# Side-chain changes in a minibinder against TonB

The starting design is a 65-residue minibinder modelled against the energy transducer TonB from an unclassified Dysgonomonas.

Target sequence, possibly one domain of the protein: MRIFKTTLLILLTTLAINLNAQNEIIINKALEIQCEEDSNEESTEEKPYVFVEQMPSFVGAEMAMVEFIHTNLVYPEEALKEGVQGRIVIRFVVTRDGDLTGITVLRGIGHGCDEEAVRIVESMPRWTPGSQNGVAVPVYYTLIVPFRLPAKDTGVAD

Starting design: SFYLYYFEDDEDYFLAAVAKALNNMPEEASKEEILQYIKDYLEKRGVDFEKYKDEAKEFIDKVKQ

A model of the two together, with the target as the first chain:
Amino acid sequence: MRIFKTTLLILLTTLAINLNAQNEIIINKALEIQCEEDSNEESTEEKPYVFVEQMPSFVGAEMAMVEFIHTNLVYPEEALKEGVQGRIVIRFVVTRDGDLTGITVLRGIGHGCDEEAVRIVESMPRWTPGSQNGVAVPVYYTLIVPFRLPAKDTGVAD
Amino acid sequence: SFYLYYFEDDEDYFLAAVAKALNNMPEEASKEEILQYIKDYLEKRGVDFEKYKDEAKEFIDKVKQ
Repeated sequence: MRIFKTTLLILLTTLAINLNAQNEIIINKALEIQCEEDSNEESTEEKPYVFVEQMPSFVGAEMAMVEFIHTNLVYPEEALKEGVQGRIVIRFVVTRDGDLTGITVLRGIGHGCDEEAVRIVESMPRWTPGSQNGVAVPVYYTLIVPFRLPAKDTGVAD
Repeated sequence: SFYLYYFEDDEDYFLAAVAKALNNMPEEASKEEILQYIKDYLEKRGVDFEKYKDEAKEFIDKVKQ
């Protein structure tokens, strides 16, 4: 009788601990969603900064970013076949943790290039976040992703 | 591969002007101030701003609500 009640109590306590941890995760996500919804309705949602004293940067600075894009760009088959070239303008948020969110194509060229530009940004390592008054803050960043064919492949009858 | 700094035509200058304006203008800058920044950038480089004016406004509207 006592051993059974003790085992049941331990089981219920363990289950309650697990449910509490999962409920805390679910509650935190629900509070995050509710907070965003309330902020949107009242226009009190924190907006990313547009300009700050220290702008966010790719690790290794602009040269490393350009090399990363060049190395990771996979020319879409449709764009390659049709000789499509151009520049895509992408805007995203660099969070205070250096993660990239809110990726938006402001100007695309189609033919799979827009999706490839998004994939490249999604594949980037964590950025150095921007800061204002020495405090890391979320900041918008606008990036141009070029799609250029080598001269021998451009306009060449294959 | 460093096309961000190698300009072949007027569109390259225009897109550079847009990116530079969006990355460097204060949050309180008005749509008109941002547009003027793009105009000044292009005119210093001999690029016809009127050709790109409507597209510049579209970029600005996407980011300044």

Binder helices 1 and 3 lie against the target's strands. Helix 1 meets target T142 and I144, while helix 3 covers target V89, R91 and L106. Acidic binder residues pair with target R87, R107 and R148, and the binder's N-terminal loop reaches target M63. All structures and binding effects here are inferred by computation, not observed in experiments.

## F59→E

Binder F59, in helix 3, rests against target V89, L106 and R107. With glutamate there, the modelled interface deteriorates. No reliable pose emerges, probably because a charged group is a poor partner for valine and leucine, even with an arginine nearby.

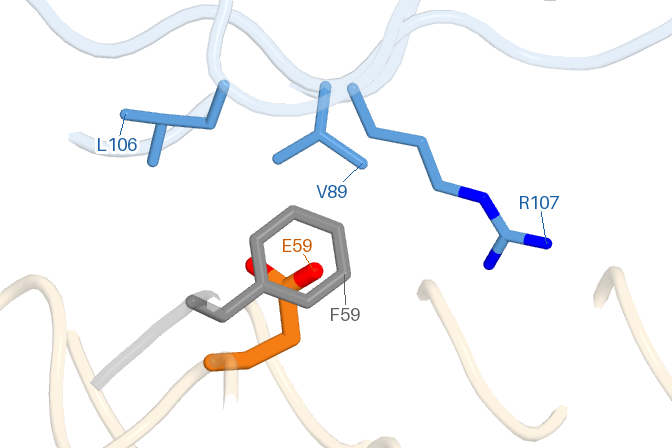
F59→E beside target V89, L106 and R107, with the old side chain gray, the new one orange and target residues blue. Dashes in these pictures mark polar contacts in a single prediction; the discussion ignores those that don't recur across predictions.

## D12→Q

Binder D12, in helix 1, forms a salt bridge with target R87. The glutamine variant is expected to be a weaker binder, and its placement is uncertain. An amide can hydrogen-bond to arginine but lacks the negative charge, which may explain the loss.

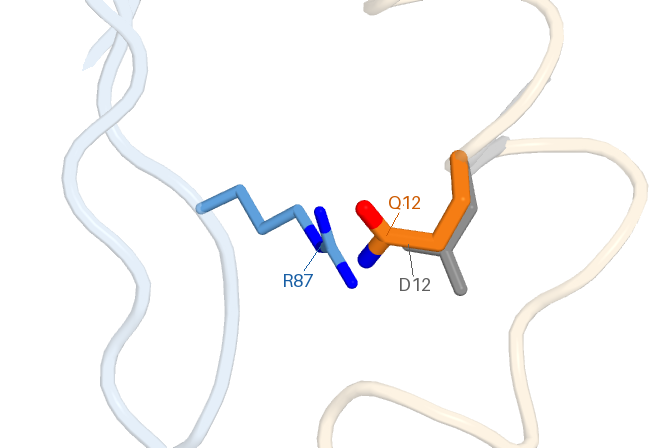
D12→Q near target R87, with the variant overlaid on the earlier pose.

## L22→F

Further along helix 1, binder L22 leans on target T142. Phenylalanine is predicted to be beneficial. It keeps that contact and also reaches target L106, so the larger ring plausibly fills space between the two. This variant becomes the best design so far.

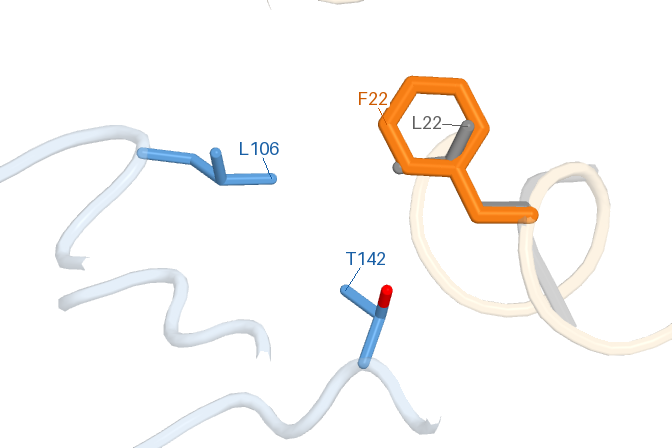
L22→F with target L106 and T142.

## E8→D

Binder E8, in the N-terminal loop, lies along target R148 and forms a salt bridge with it. Shortening it to aspartate is predicted to be neutral. The pose shifts and the packing is lost, but the salt bridge survives, suggesting that charge matters more here than length. E8 stays.

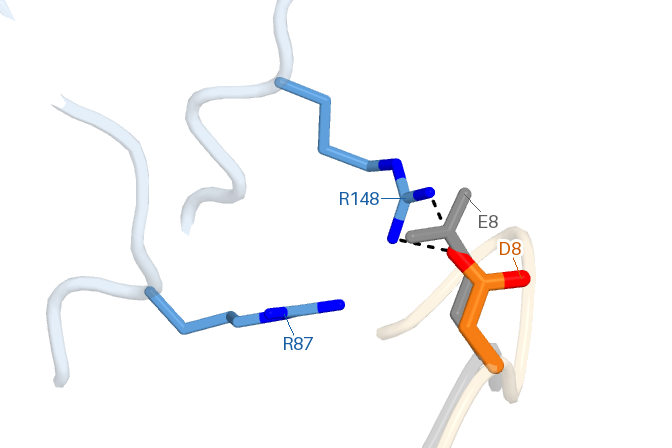
E8→D with target R87 and R148.

## Y6→N

In the best design so far, binder loop residue Y6 only grazes target M63 and R87. Asparagine leaves the modelled interface about as good as before. It makes no persistent target contact, so the ring apparently contributes little. The change is not kept.

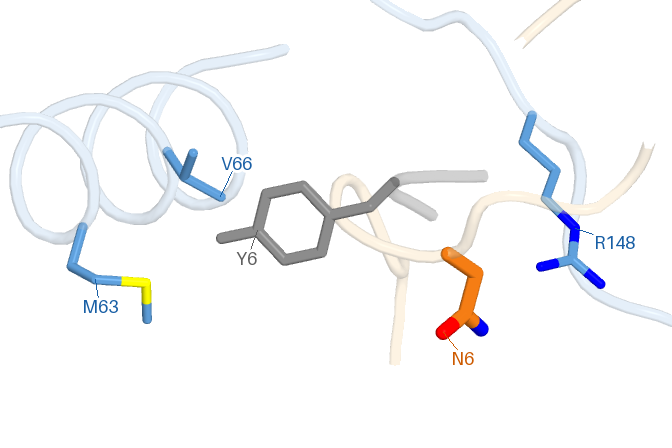
Y6→N with target M63, V66 and R148.

## V63→I

Near the end of helix 3, binder V63 sits against target R91 and L106. Isoleucine is predicted to be deleterious, and the model cannot settle on a pose. The extra carbon may crowd a snug site, though no contacts are available to confirm this.

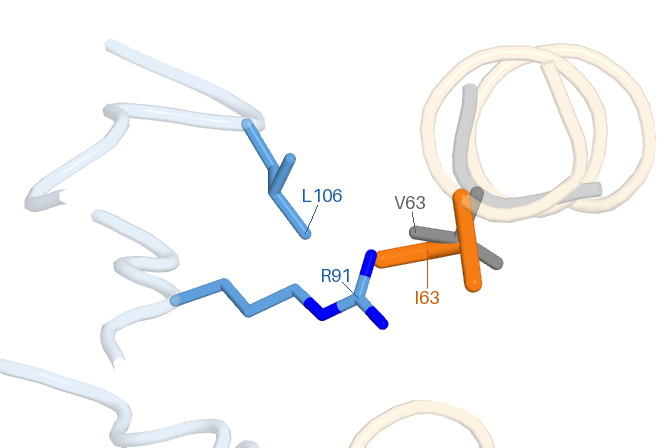
V63→I with target R91 and L106.

## E8→P

Proline replaces binder E8, the loop's partner for target R148. The modelled interface deteriorates. P8 has no lasting hold on the target, the pose moves, and binder Y6 comes to rest on R148 instead. Since aspartate is tolerated, the lost charge is a likely cause, although proline also constrains the backbone.

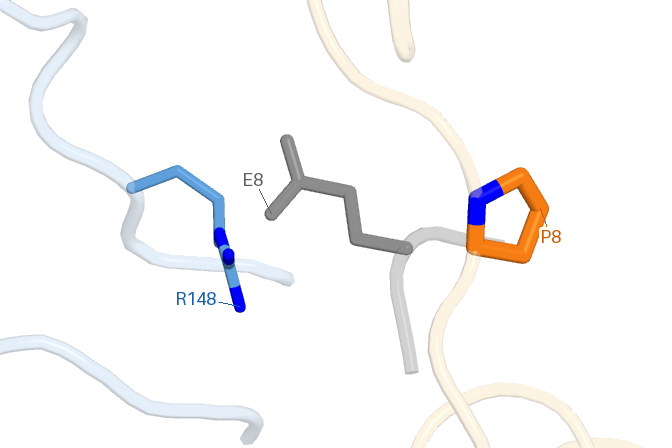
E8→P with target R148.

## Y6→F and E55→K

Binder Y6, in faint contact with target M63 and R87, loses its hydroxyl, while binder E55 in helix 3, salt-bridged to target R107, becomes lysine. A weaker binder is expected, with no dependable pose. Lysine facing arginine is the more obvious suspect, particularly as position 6 tolerates asparagine, but neither change is tested alone.

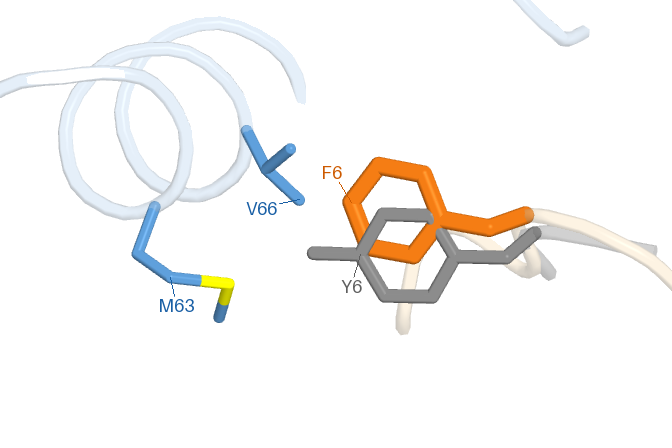
Y6→F with target M63 and V66.

## N23→R and K62→N

Binder N23, in helix 1, nestles against target Y141 and T142 and hydrogen-bonds to the T142 backbone. Binder K62, in helix 3, both touches target L106 and bonds to its backbone. Together, arginine and asparagine are predicted to be strongly deleterious, leaving the pose unresolved. Backbone hydrogen bonds demand precise reach, and either replacement could disturb one.

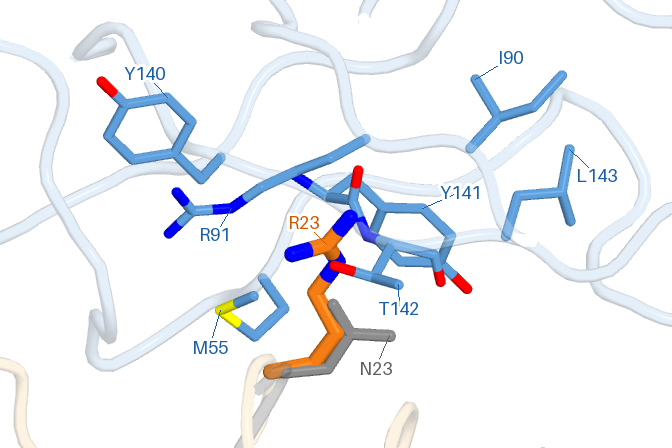
N23→R, overlaid on the earlier pose, near target residues including R91, Y141 and T142.

## N23→Q

Binder N23, with its bond to the target T142 backbone, is now lengthened by one methylene. The modelled interface deteriorates, and no trustworthy pose is found. Glutamine offers the same amide, so this site seems to need asparagine's shorter reach.

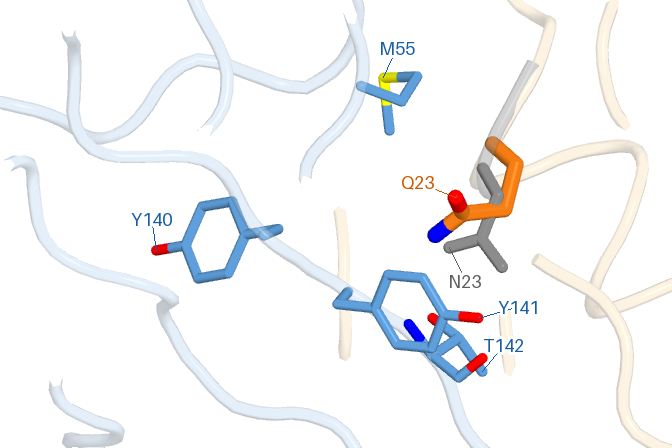
N23→Q with target M55, Y140, Y141 and T142.

## Y3→F and D12→N

Binder loop residue Y3 brushes target H70 and R148. Binder D12 lies against target R87 and, in the best design so far, forms salt bridges with R87 and R148. The double variant is expected to bind more weakly. F3 settles on target M63, while N12 still touches R87 but loses the salt bridges. Lost charge would fit the D12→Q result, though the two changes here cannot be separated.

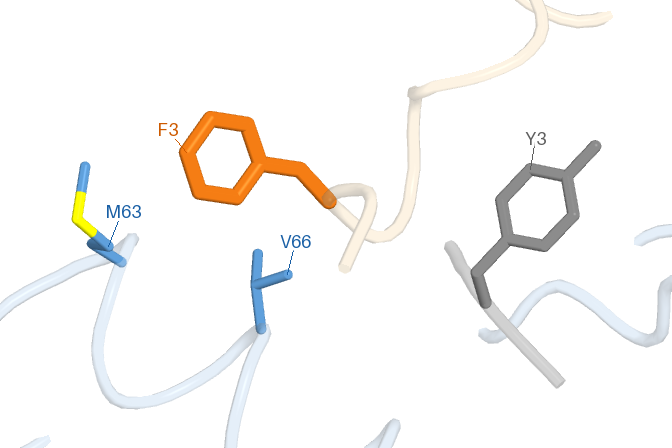
Y3→F with target M63 and V66, the old binder overlaid on the new pose.

## F2→E and K62→E

Glutamate replaces both binder F2, a loop residue that skims target H70, and binder K62, which holds target L106 through packing and a backbone hydrogen bond. The pair is predicted to be deleterious, and the binder's position becomes uncertain. Glutamate cannot donate a hydrogen bond as lysine does, which is a possible cause, but F2→E may also contribute.

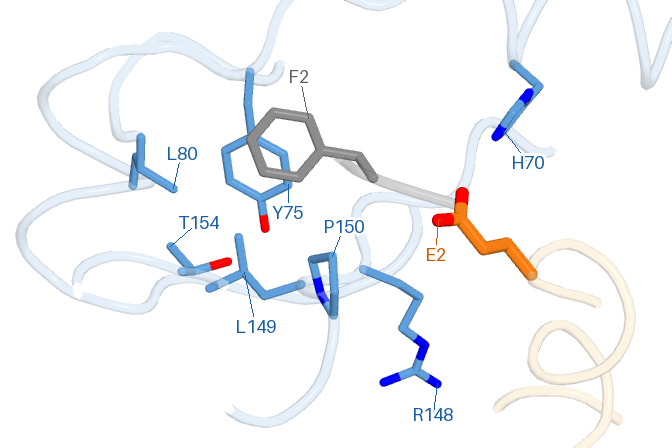
F2→E, overlaid on the earlier pose, near target residues including H70, Y75 and R148.

## F59→L

Binder F59, lying across target V89, L106 and R107, becomes a smaller hydrophobic residue. The modelled interface improves greatly. The pose shifts and L59 touches only L106, so the contacts alone do not explain the gain. Leucine may let helix 3 seat better while preserving the nonpolar character that glutamate removes. The change joins L22→F in the best design so far.

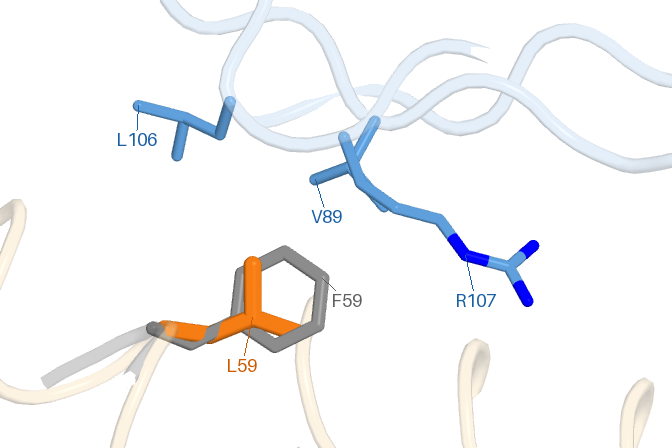
F59→L with target V89, L106 and R107.

## E8→R and E11→W

In the best design so far, binder E8 forms salt bridges with target R87 and R148, and binder E11, in helix 1, with target R107. With arginine and tryptophan, a much weaker binder is expected, and no convincing pose remains. Removing two acids while adding positive charge and bulk probably clashes with this arginine-rich surface, although each change's share is unknown.

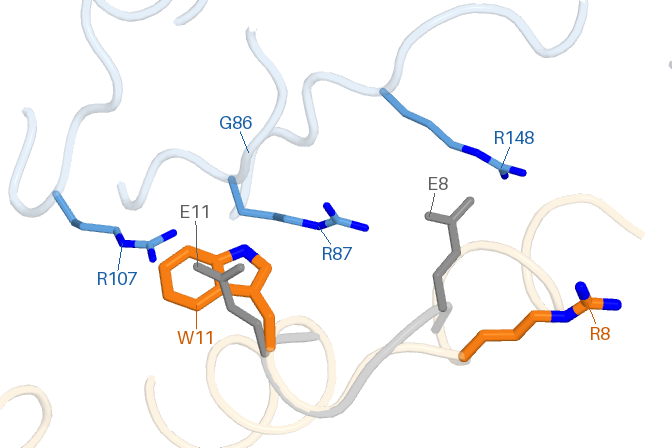
E8→R and E11→W, overlaid on the earlier pose, with target G86, R87, R107 and R148.

## L15→F and E55→D

Binder L15, in helix 1, contacts target R87 and I144, and binder E55 pairs with target R107. The combination is predicted to be beneficial. F15 adds target V89 to its contacts, while D55 keeps the salt bridge, lies against R107 and gains a backbone hydrogen bond with it. As the pose shifts, binder Y5 meets target V66 and binder L59 meets V89. Closer packing is a plausible reason, but neither change can take sole credit. Both are carried forward.

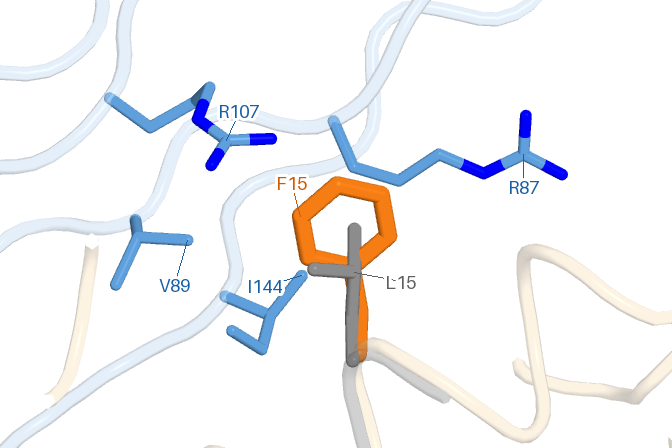
L15→F with target R87, V89, R107 and I144.

## D12→V

Valine replaces binder D12 and its salt bridge to target R87. The modelled interface deteriorates sharply. V12 still touches R87 but cannot pair with its charge. Every variant lacking this acid fares worse, which suggests that contact alone is insufficient.

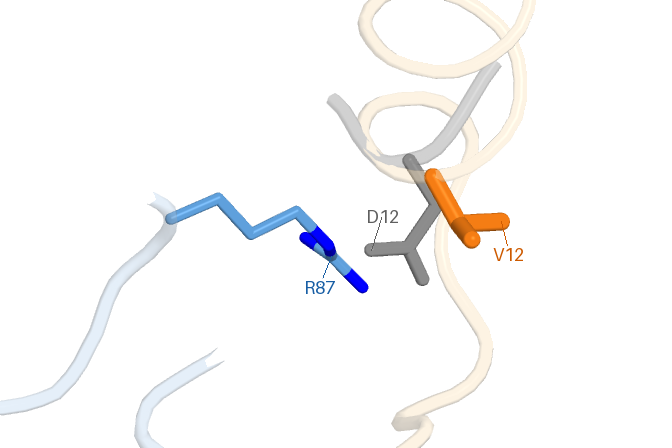
D12→V with target R87.

## E58→Q

Binder E58, in helix 3, forms a salt bridge with target R107 in the best design so far. Glutamine is predicted to be neutral. Q58 makes no sustained target contact, and binder D55 may already satisfy R107. E58 is retained.

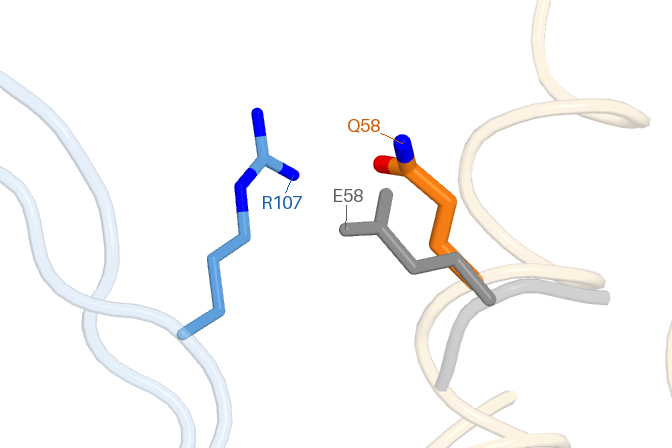
E58→Q with target R107.

## The resulting design

The best design overall carries L15→F, L22→F, E55→D and F59→L. It has a confidently modelled interface and is expected to be a much stronger binder than the start.

Final sequence: SFYLYYFEDDEDYFFAAVAKAFNNMPEEASKEEILQYIKDYLEKRGVDFEKYKDDAKELIDKVKQ

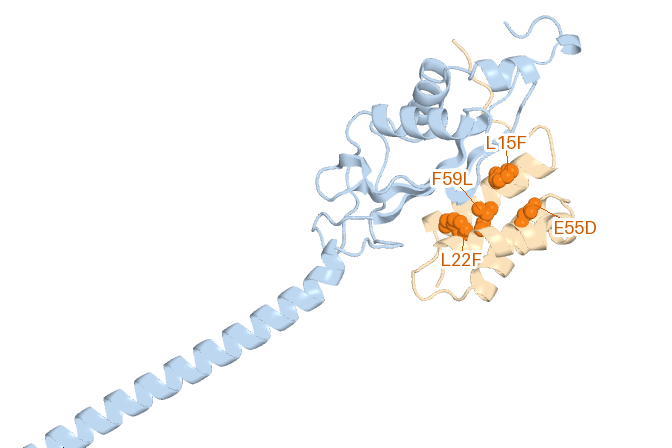
The final complex, with the target pale blue, the binder pale orange and side chains that differ from the start as orange spheres.

## What this target wants

The predictions favor well-fitted hydrophobic side chains over target V89, L106, T142 and I144. That means phenylalanine at binder position 22, leucine at 59 and valine at 63, with phenylalanine at 15 supported only together with D55. Bigger is not always better: leucine outperforms phenylalanine at 59, and valine outperforms isoleucine at 63.

They also favor acids facing the target's arginines. Binder D12, opposite R87, has the clearest support. Position 8, opposite R148, accepts glutamate or aspartate, and D55 engages R107. Binder E58's charge and Y6's ring appear dispensable.

For hydrogen bonds to the target backbone, the models favor keeping binder N23 at T142 and probably K62 at L106, though K62 is changed only in pairs. They argue against glutamate at 59, a longer side chain at 23, proline at 8, an uncharged residue at 12 and, less certainly, positive charge facing the arginines.